# Side-chain swaps in a minibinder against a histidine-containing phosphotransfer protein

The starting design is a 67-residue minibinder that lays two helices across a mostly helical face of its target, the histidine-containing phosphotransfer protein of Rhynchospora pubera.

Target sequence: MDVSQLQCTYSDLYSSIFSEGIVNEQFTVMQQLGDENDPCFVYEMAALFFNSVPTQIDELSKNLKQQVVEYKNIDVHVHTLKGASATFGAQRMINVCIDFLKYCCANDLQGCLKCIQQLNQEFLELKIKVEALFKVEKQIVAAGGSVPIVACKNT

Starting binder: LLEQLRRAHKATIAEANRTLGDIADKIEAAKDSDGLYTMFVQEFKRTAREYRGMIKRLEQLIAEAEQ

Modelled complex:
Amino acid sequence: MDVSQLQCTYSDLYSSIFSEGIVNEQFTVMQQLGDENDPCFVYEMAALFFNSVPTQIDELSKNLKQQVVEYKNIDVHVHTLKGASATFGAQRMINVCIDFLKYCCANDLQGCLKCIQQLNQEFLELKIKVEALFKVEKQIVAAGGSVPIVACKNT
Amino acid sequence: LLEQLRRAHKATIAEANRTLGDIADKIEAAKDSDGLYTMFVQEFKRTAREYRGMIKRLEQLIAEAEQ
């Protein structure tokens, strides 16, 4: 595999994740946590996030299926998921959480259930694309290349 | 014993997400102030490294207890 081709693939994928609004500037701050002495840090932070999200969505789903829905509990869980999403820079997930909190405030069960579907969709897309990005990054490093610095945010 | 360590591990991850998320919100709010932005980015990085250390230590203790 040509290192130059891998570097172009990385740059294109990185840029597309930002342009599609899947992540925000905080994702770049997350990437800055890694360095040559600790290259696994970013992967570990991402794994913590990716492993926690399905559990949190399942818990929200269970709470919404109860005969008497406790929207205060849903609200707390959604704030927790929003915080984790903000940490990672998952902008589309943040946007769904904002809508979710609005529906919690209105006791709108159908709105909340719609948000569960949206969270699953946005999480899957985020996970697939970020894992693809990490795979290409690892391939570049394994080939002895340098991982490109991508300037996705001008100014 | 082992259950106490696992409970602490889960609680630490939850605290990390909450705390780092709050700092991420501060970073976004400070995007028009170079001084505040830089300060919050440095706080985020320091805090993330501290939580990673605590989480790794708990994972080590859990692994030792499972032997």

On the binder's first helix, I13 meets target L48, N17 meets target A84, and L20 rests against target T87. On the second, F44 lies among target Q26, V29, M30 and T87, while K45 and A48 touch target L33. Farther along, binder R52 forms salt bridges with target D38 and E44, and binder K56 also pairs with E44.

All structures and binding outcomes here come from computation, and none is measured. Each mutant is built on the best design so far, called the current lead, and compared with it. Swaps always refer to binder residues.

## R52L

Predicted affinity rises with R52L, and this mutant becomes the current lead. The arginine's salt bridges to target D38 and E44 give way to leucine contacts with target F41, E44 and M45. Elsewhere, binder I27 reaches target V29 and binder A48 reaches target F41, while binder K45 releases target Q32. A leucine-sized nonpolar group appears to suit the patch around target F41 and M45 well enough to outweigh the lost charge pairs.

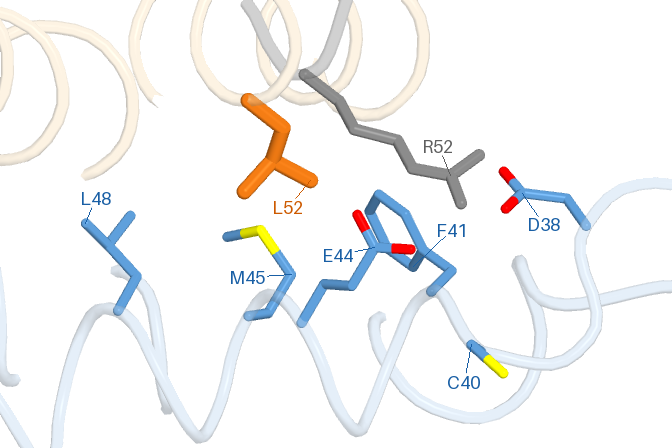
R52L, with the old side chain in gray, the new one in orange, and target residues including D38, F41, E44 and M45 in blue. The close-ups each come from a single predicted structure, whose polar contacts are dashed; the discussion ignores those that don't recur across predictions.

## I13Y

With I13Y on the first helix, predicted affinity falls. The tyrosine keeps the isoleucine's contact with target L48 and adds hydrogen bonds to the L48 backbone and target S52. These gains do not explain the decline, though the cost of stripping water from a hydroxyl may contribute. I13 stays.

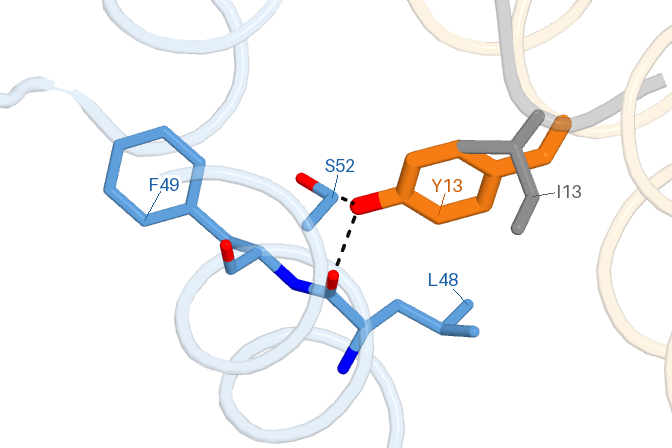
I13Y beside target L48, F49 and S52.

## I27V

The first-helix swap I27V makes predicted affinity fall sharply. Isoleucine leans on target V29, whereas valine, one carbon shorter, loses it and only grazes target Q26. New contacts elsewhere, including a hydrogen bond from binder Y37 to target E25, do not compensate. The reach to V29 seems to matter, and I27 is retained.

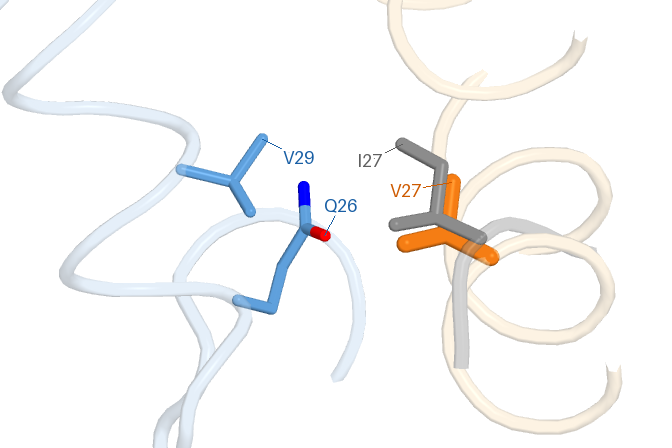
I27V with target Q26 and V29.

## S33N and V41T

Together, S33N and V41T raise predicted affinity, and both enter the current lead. Binder position 33 lies in a loop and has no lasting target contact with either side chain. On the second helix, valine sits against target V29 and L33, which the more polar threonine only brushes.

The gains appear nearby: binder F44 meets target F41, binder K45 meets target D38, and binder L52 meets target L48. The helix may settle more favorably, but neither swap can be credited alone.

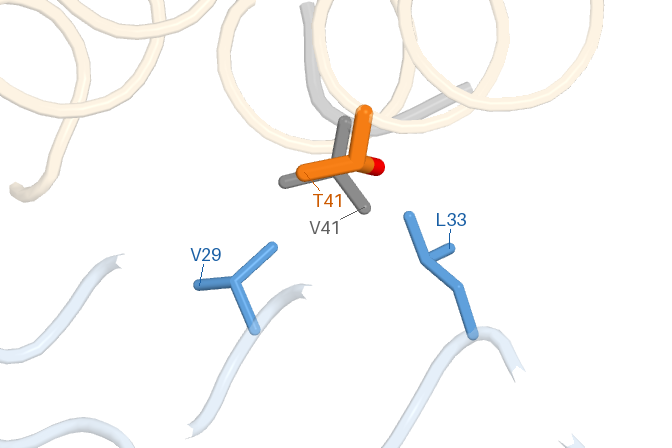
V41T next to target V29 and L33.

## K45Y and L52V

Pairing K45Y with L52V brings a large fall in predicted affinity, so neither is kept. Tyrosine still touches target L33 and F41 and adds N37, but lacks the lysine's salt bridge to target D38 and hydrogen bond to the L33 backbone. Valine retains target E44 while losing F41, M45 and L48. Either the lost polar links or the thinner nonpolar cover could be responsible.

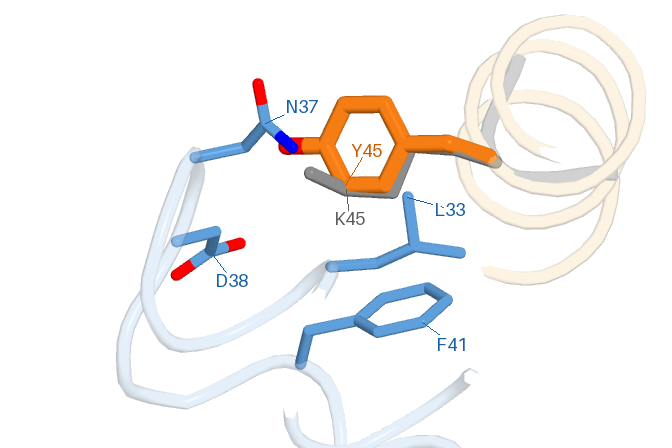
K45Y among target L33, N37, D38 and F41.

## A24Q and E28D

Predicted affinity falls steeply for the mutant carrying A24Q and E28D. Glutamine adds a hydrogen bond to target Q26, which alanine simply touches, and the shorter aspartate withdraws from the like charge of target E25. Both look helpful locally, yet binder L20 loses target T87, binder I27 loses target V29, and binder F44 loses target F41. A bulkier residue 24 might wedge the surfaces apart, although the two swaps are not separated. Both are discarded.

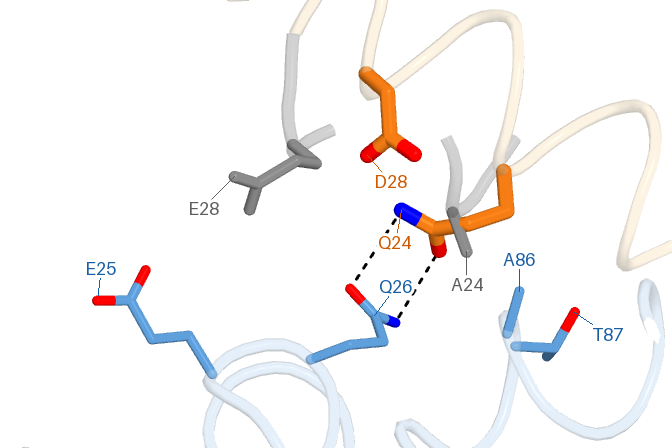
A24Q and E28D with target E25, Q26, A86 and T87.

## I13Y on the updated lead

In a lead that now includes S33N and V41T, I13Y lowers predicted affinity by a wide margin. Beyond the original contact with target L48, the tyrosine touches target S52 and T80 and hydrogen bonds to S52 and Q56. Meanwhile binder F44 parts from target F41, so accommodating the ring may disturb the fit elsewhere. Isoleucine is preferred in both backgrounds despite making fewer contacts.

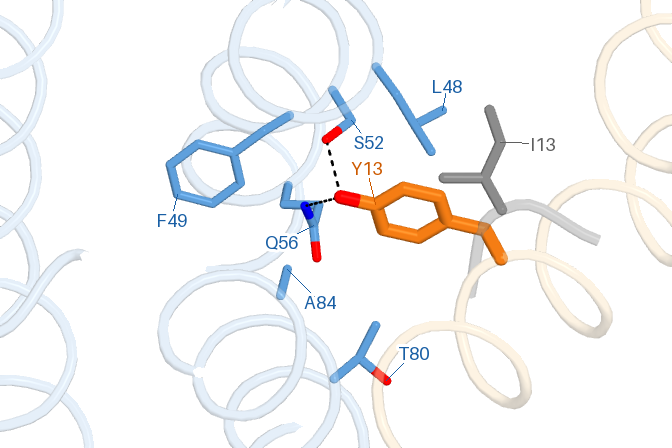
I13Y near target L48, S52, Q56 and T80.

## R49H

A large fall in predicted affinity follows R49H on the second helix. Arginine bridges to both target D38 and E44, while histidine offers a hydrogen bond to D38 and contact with target F41. Binder K45 also loses its salt bridge to D38. The shorter, mostly neutral histidine probably serves this acidic patch poorly, and R49 remains.

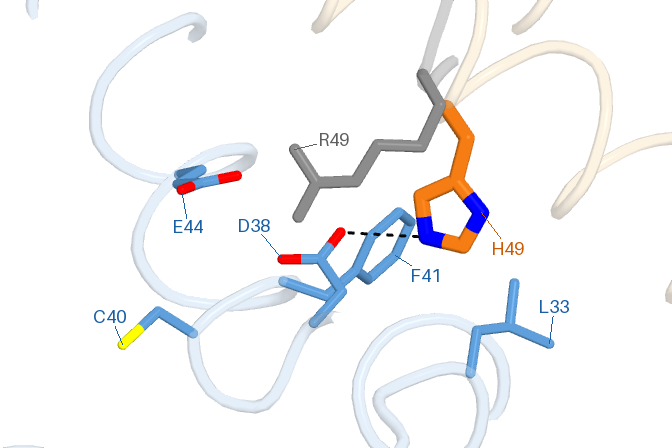
R49H with target D38, F41 and E44.

## F44T

F44T sends predicted affinity far below that of the current lead. The phenylalanine ring spans target L33, F41 and T87, but threonine reaches only L33. Salt bridges from binder K45 to target D38 and from binder R49 to target E44 vanish too. The ring likely fills a central space that a small side chain cannot, and it stays.

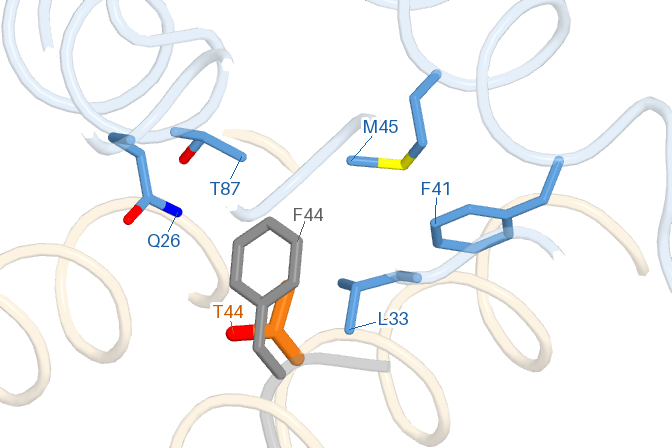
F44T amid target L33, F41, M45 and T87.

## Y37F and K45S

Predicted affinity falls when Y37F and K45S are combined, leaving the lead as it is. Phenylalanine sits more firmly on target V29 than the tyrosine does. Serine still touches target L33 but gives up the lysine's hydrogen bond to that backbone, its salt bridge to target D38 and its contact with target F41. Losing lysine is a plausible cause, although this pair does not isolate it.

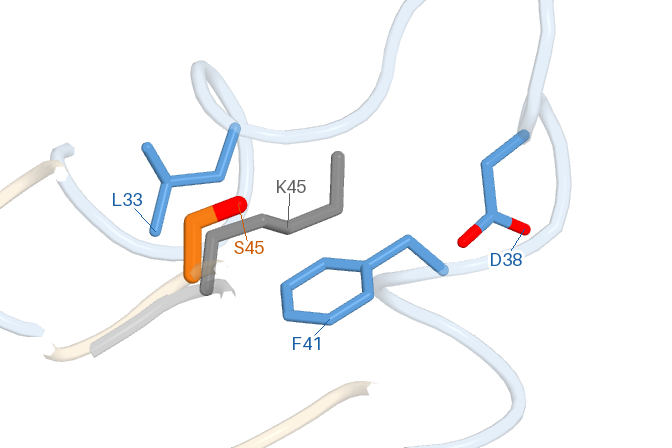
K45S beside target L33, D38 and F41.

## K31Y

The loop swap K31Y leaves predicted affinity about level and is not adopted. Neither side chain holds a stable contact with the target. Binder E28 moves away from the like charge of target E25, and binder L52 loses target L48, changes that may be minor or may offset each other.

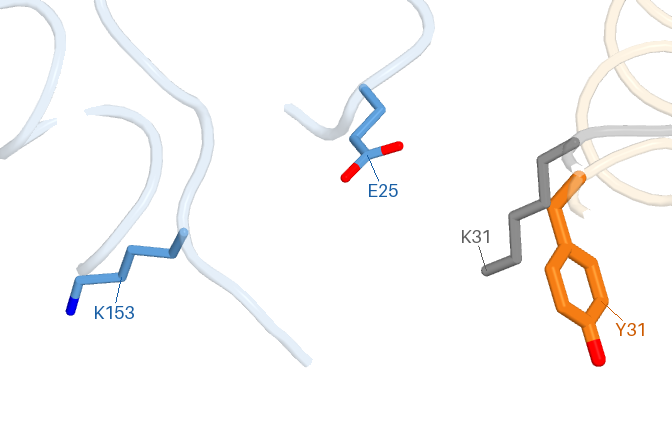
K31Y with target E25 and K153.

## L52F

On its own, L52F causes predicted affinity to fall heavily. Phenylalanine keeps target F41 and E44 but misses M45 and L48, both of which leucine reaches. Binder F44 also loses target F41, and binder K45 loses its hydrogen bond to the target L33 backbone. Shape seems to count here as well as hydrophobicity, with the flat ring fitting less well than the branched leucine, which is kept.

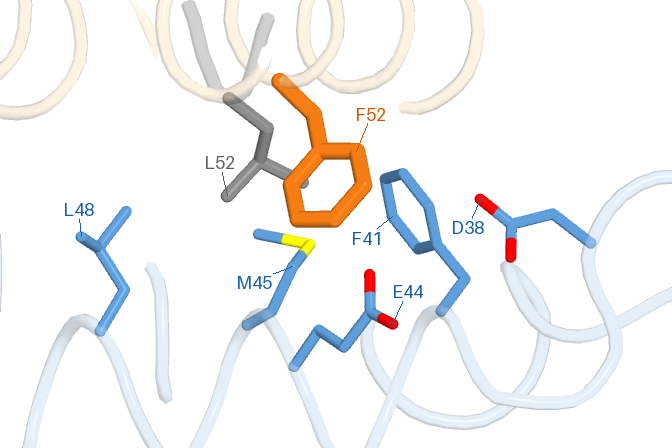
L52F near target F41, E44, M45 and L48.

## F44E

For F44E, predicted affinity falls drastically, and the swap is dropped. The mutant cannot be placed reliably on the target, so its contacts are unknown. A reasonable inference is that a carboxylate is costly to bury where phenylalanine meets target L33, F41 and T87.

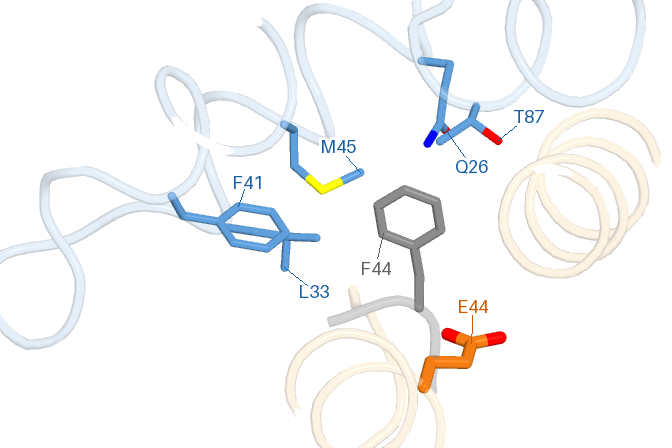
F44E overlaid on the earlier design's pose, with target L33, F41, M45 and T87.

## F44V

F44V also produces a steep fall in predicted affinity. Valine only skims target L33 and loses the ring's contacts with target F41 and T87, while binder I27 slips off target V29. Alongside the threonine and glutamate results, this suggests that the position needs bulk as well as nonpolar character. F44 is retained.

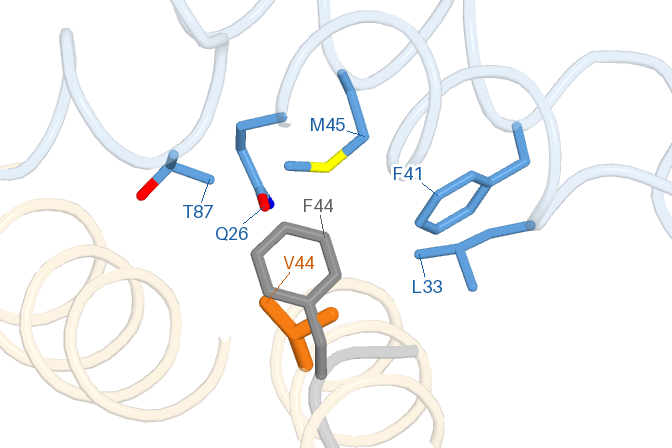
F44V with target L33, F41, M45 and T87.

## N17W

With N17W, predicted affinity rises, and the swap joins the current lead. Asparagine touches only target A84 from this first-helix position. Tryptophan spreads across target L48, F49, S52, T80, A84 and T87 and hydrogen bonds to S52. The indole appears to fill a broad hollow between target helices while satisfying its polar NH, evidently outweighing the loss of contact between binder L52 and target L48.

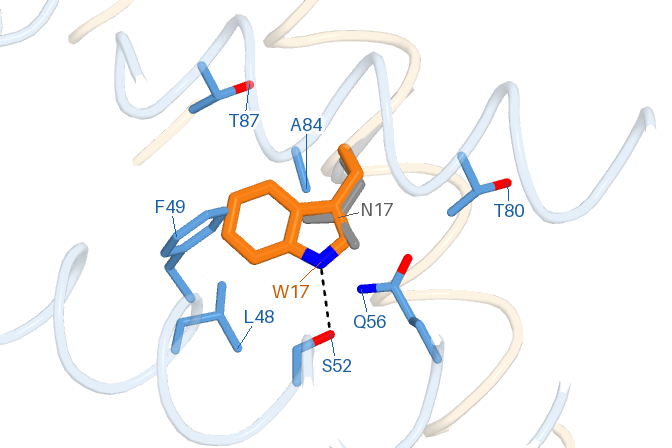
N17W among target L48, F49, S52, T80, A84 and T87.

## K56V

Predicted affinity holds roughly steady after K56V, which is not carried forward. The lysine's salt bridge to target E44 disappears, and valine finds no lasting partner. That bridge seems dispensable, perhaps because it is exposed to water and binder R49 can also pair with E44.

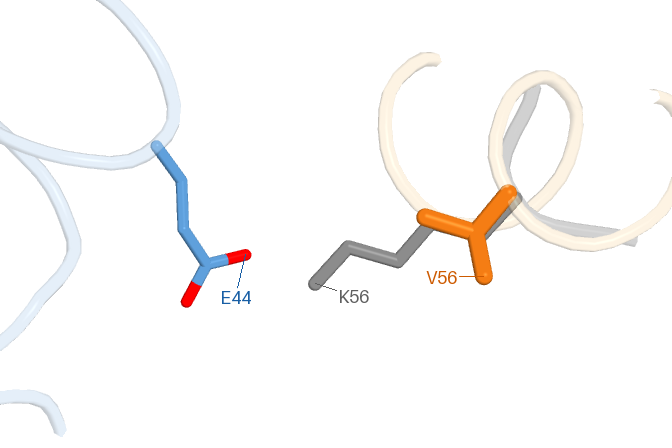
K56V and target E44.

## L20Q and L52F

The combination of L20Q and L52F lowers predicted affinity greatly and is set aside. Glutamine keeps the leucine's contact with target T87, and phenylalanine keeps target F41, E44 and M45, so the direct contacts explain little. Elsewhere, binder I27 loses target V29 and binder K45 loses its hydrogen bond to the target L33 backbone. The earlier single swap makes L52F a suspect, but the share due to L20Q is unknown.

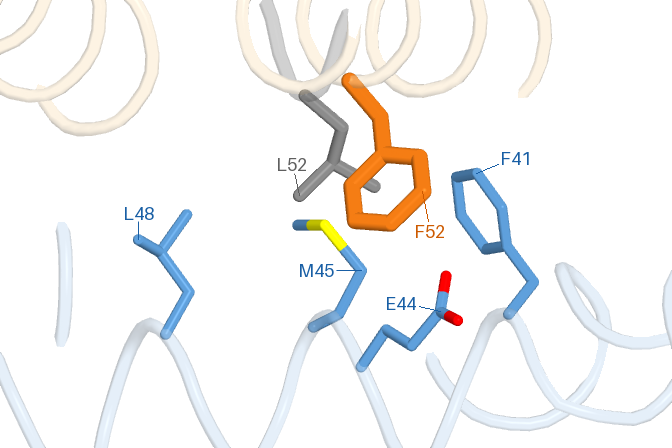
L52F beside target F41, E44, M45 and L48.

## M54L

M54L makes little difference to predicted affinity, and the lead keeps its methionine. Neither side chain engages the target steadily from this second-helix position, which fits the neutral result.

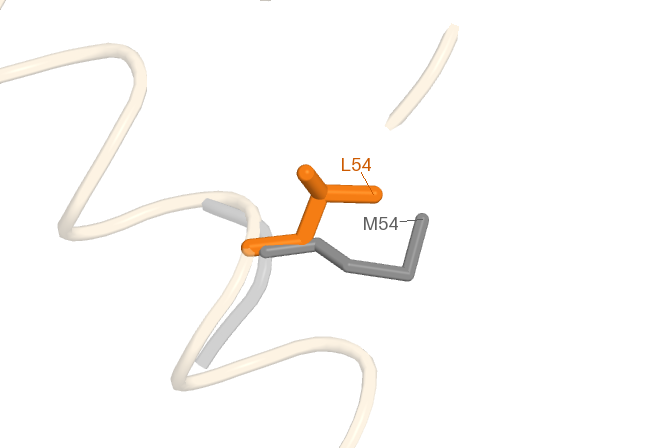
M54L, with no target residue near enough to be drawn.

## The resulting design

The best design carries N17W, S33N, V41T and R52L. Its predicted affinity is far above that of the start, and its interface is modelled with confidence.

Final binder: LLEQLRRAHKATIAEAWRTLGDIADKIEAAKDNDGLYTMFTQEFKRTAREYLGMIKRLEQLIAEAEQ

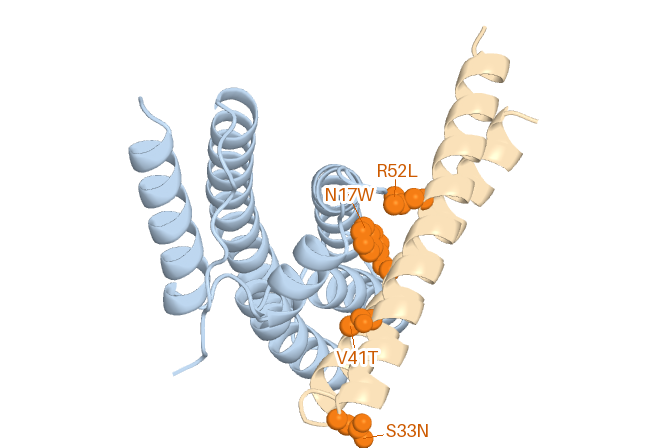
The whole final complex, with the target in pale blue, the binder in pale orange and the side chains that differ from the start as orange spheres.

## What this target wants from a binder

The predictions favor large aromatic anchors at binder positions 17 and 44: tryptophan in the hollow lined by target L48, F49, S52 and A84, and phenylalanine between target L33, F41 and T87. Around them, they favor closely sized aliphatic side chains, with binder L52 against target F41 and M45, binder I27 against target V29, and binder I13 against target L48.

Near target D38 and E44, long positive side chains are preferred. The case is clearest for binder R49 and less direct for binder K45, which is only changed in paired swaps. Binder N33 and T41 are favored as a pair, while positions 31, 54 and 56 tolerate the swaps tried.

The predictions argue against a small or charged residue at binder position 44, a shorter one at 27, and the aromatic rings tried at 13 and 52. They also caution against counting on added hydrogen bonds, especially when these come at the expense of the nonpolar fit around target V29 and F41.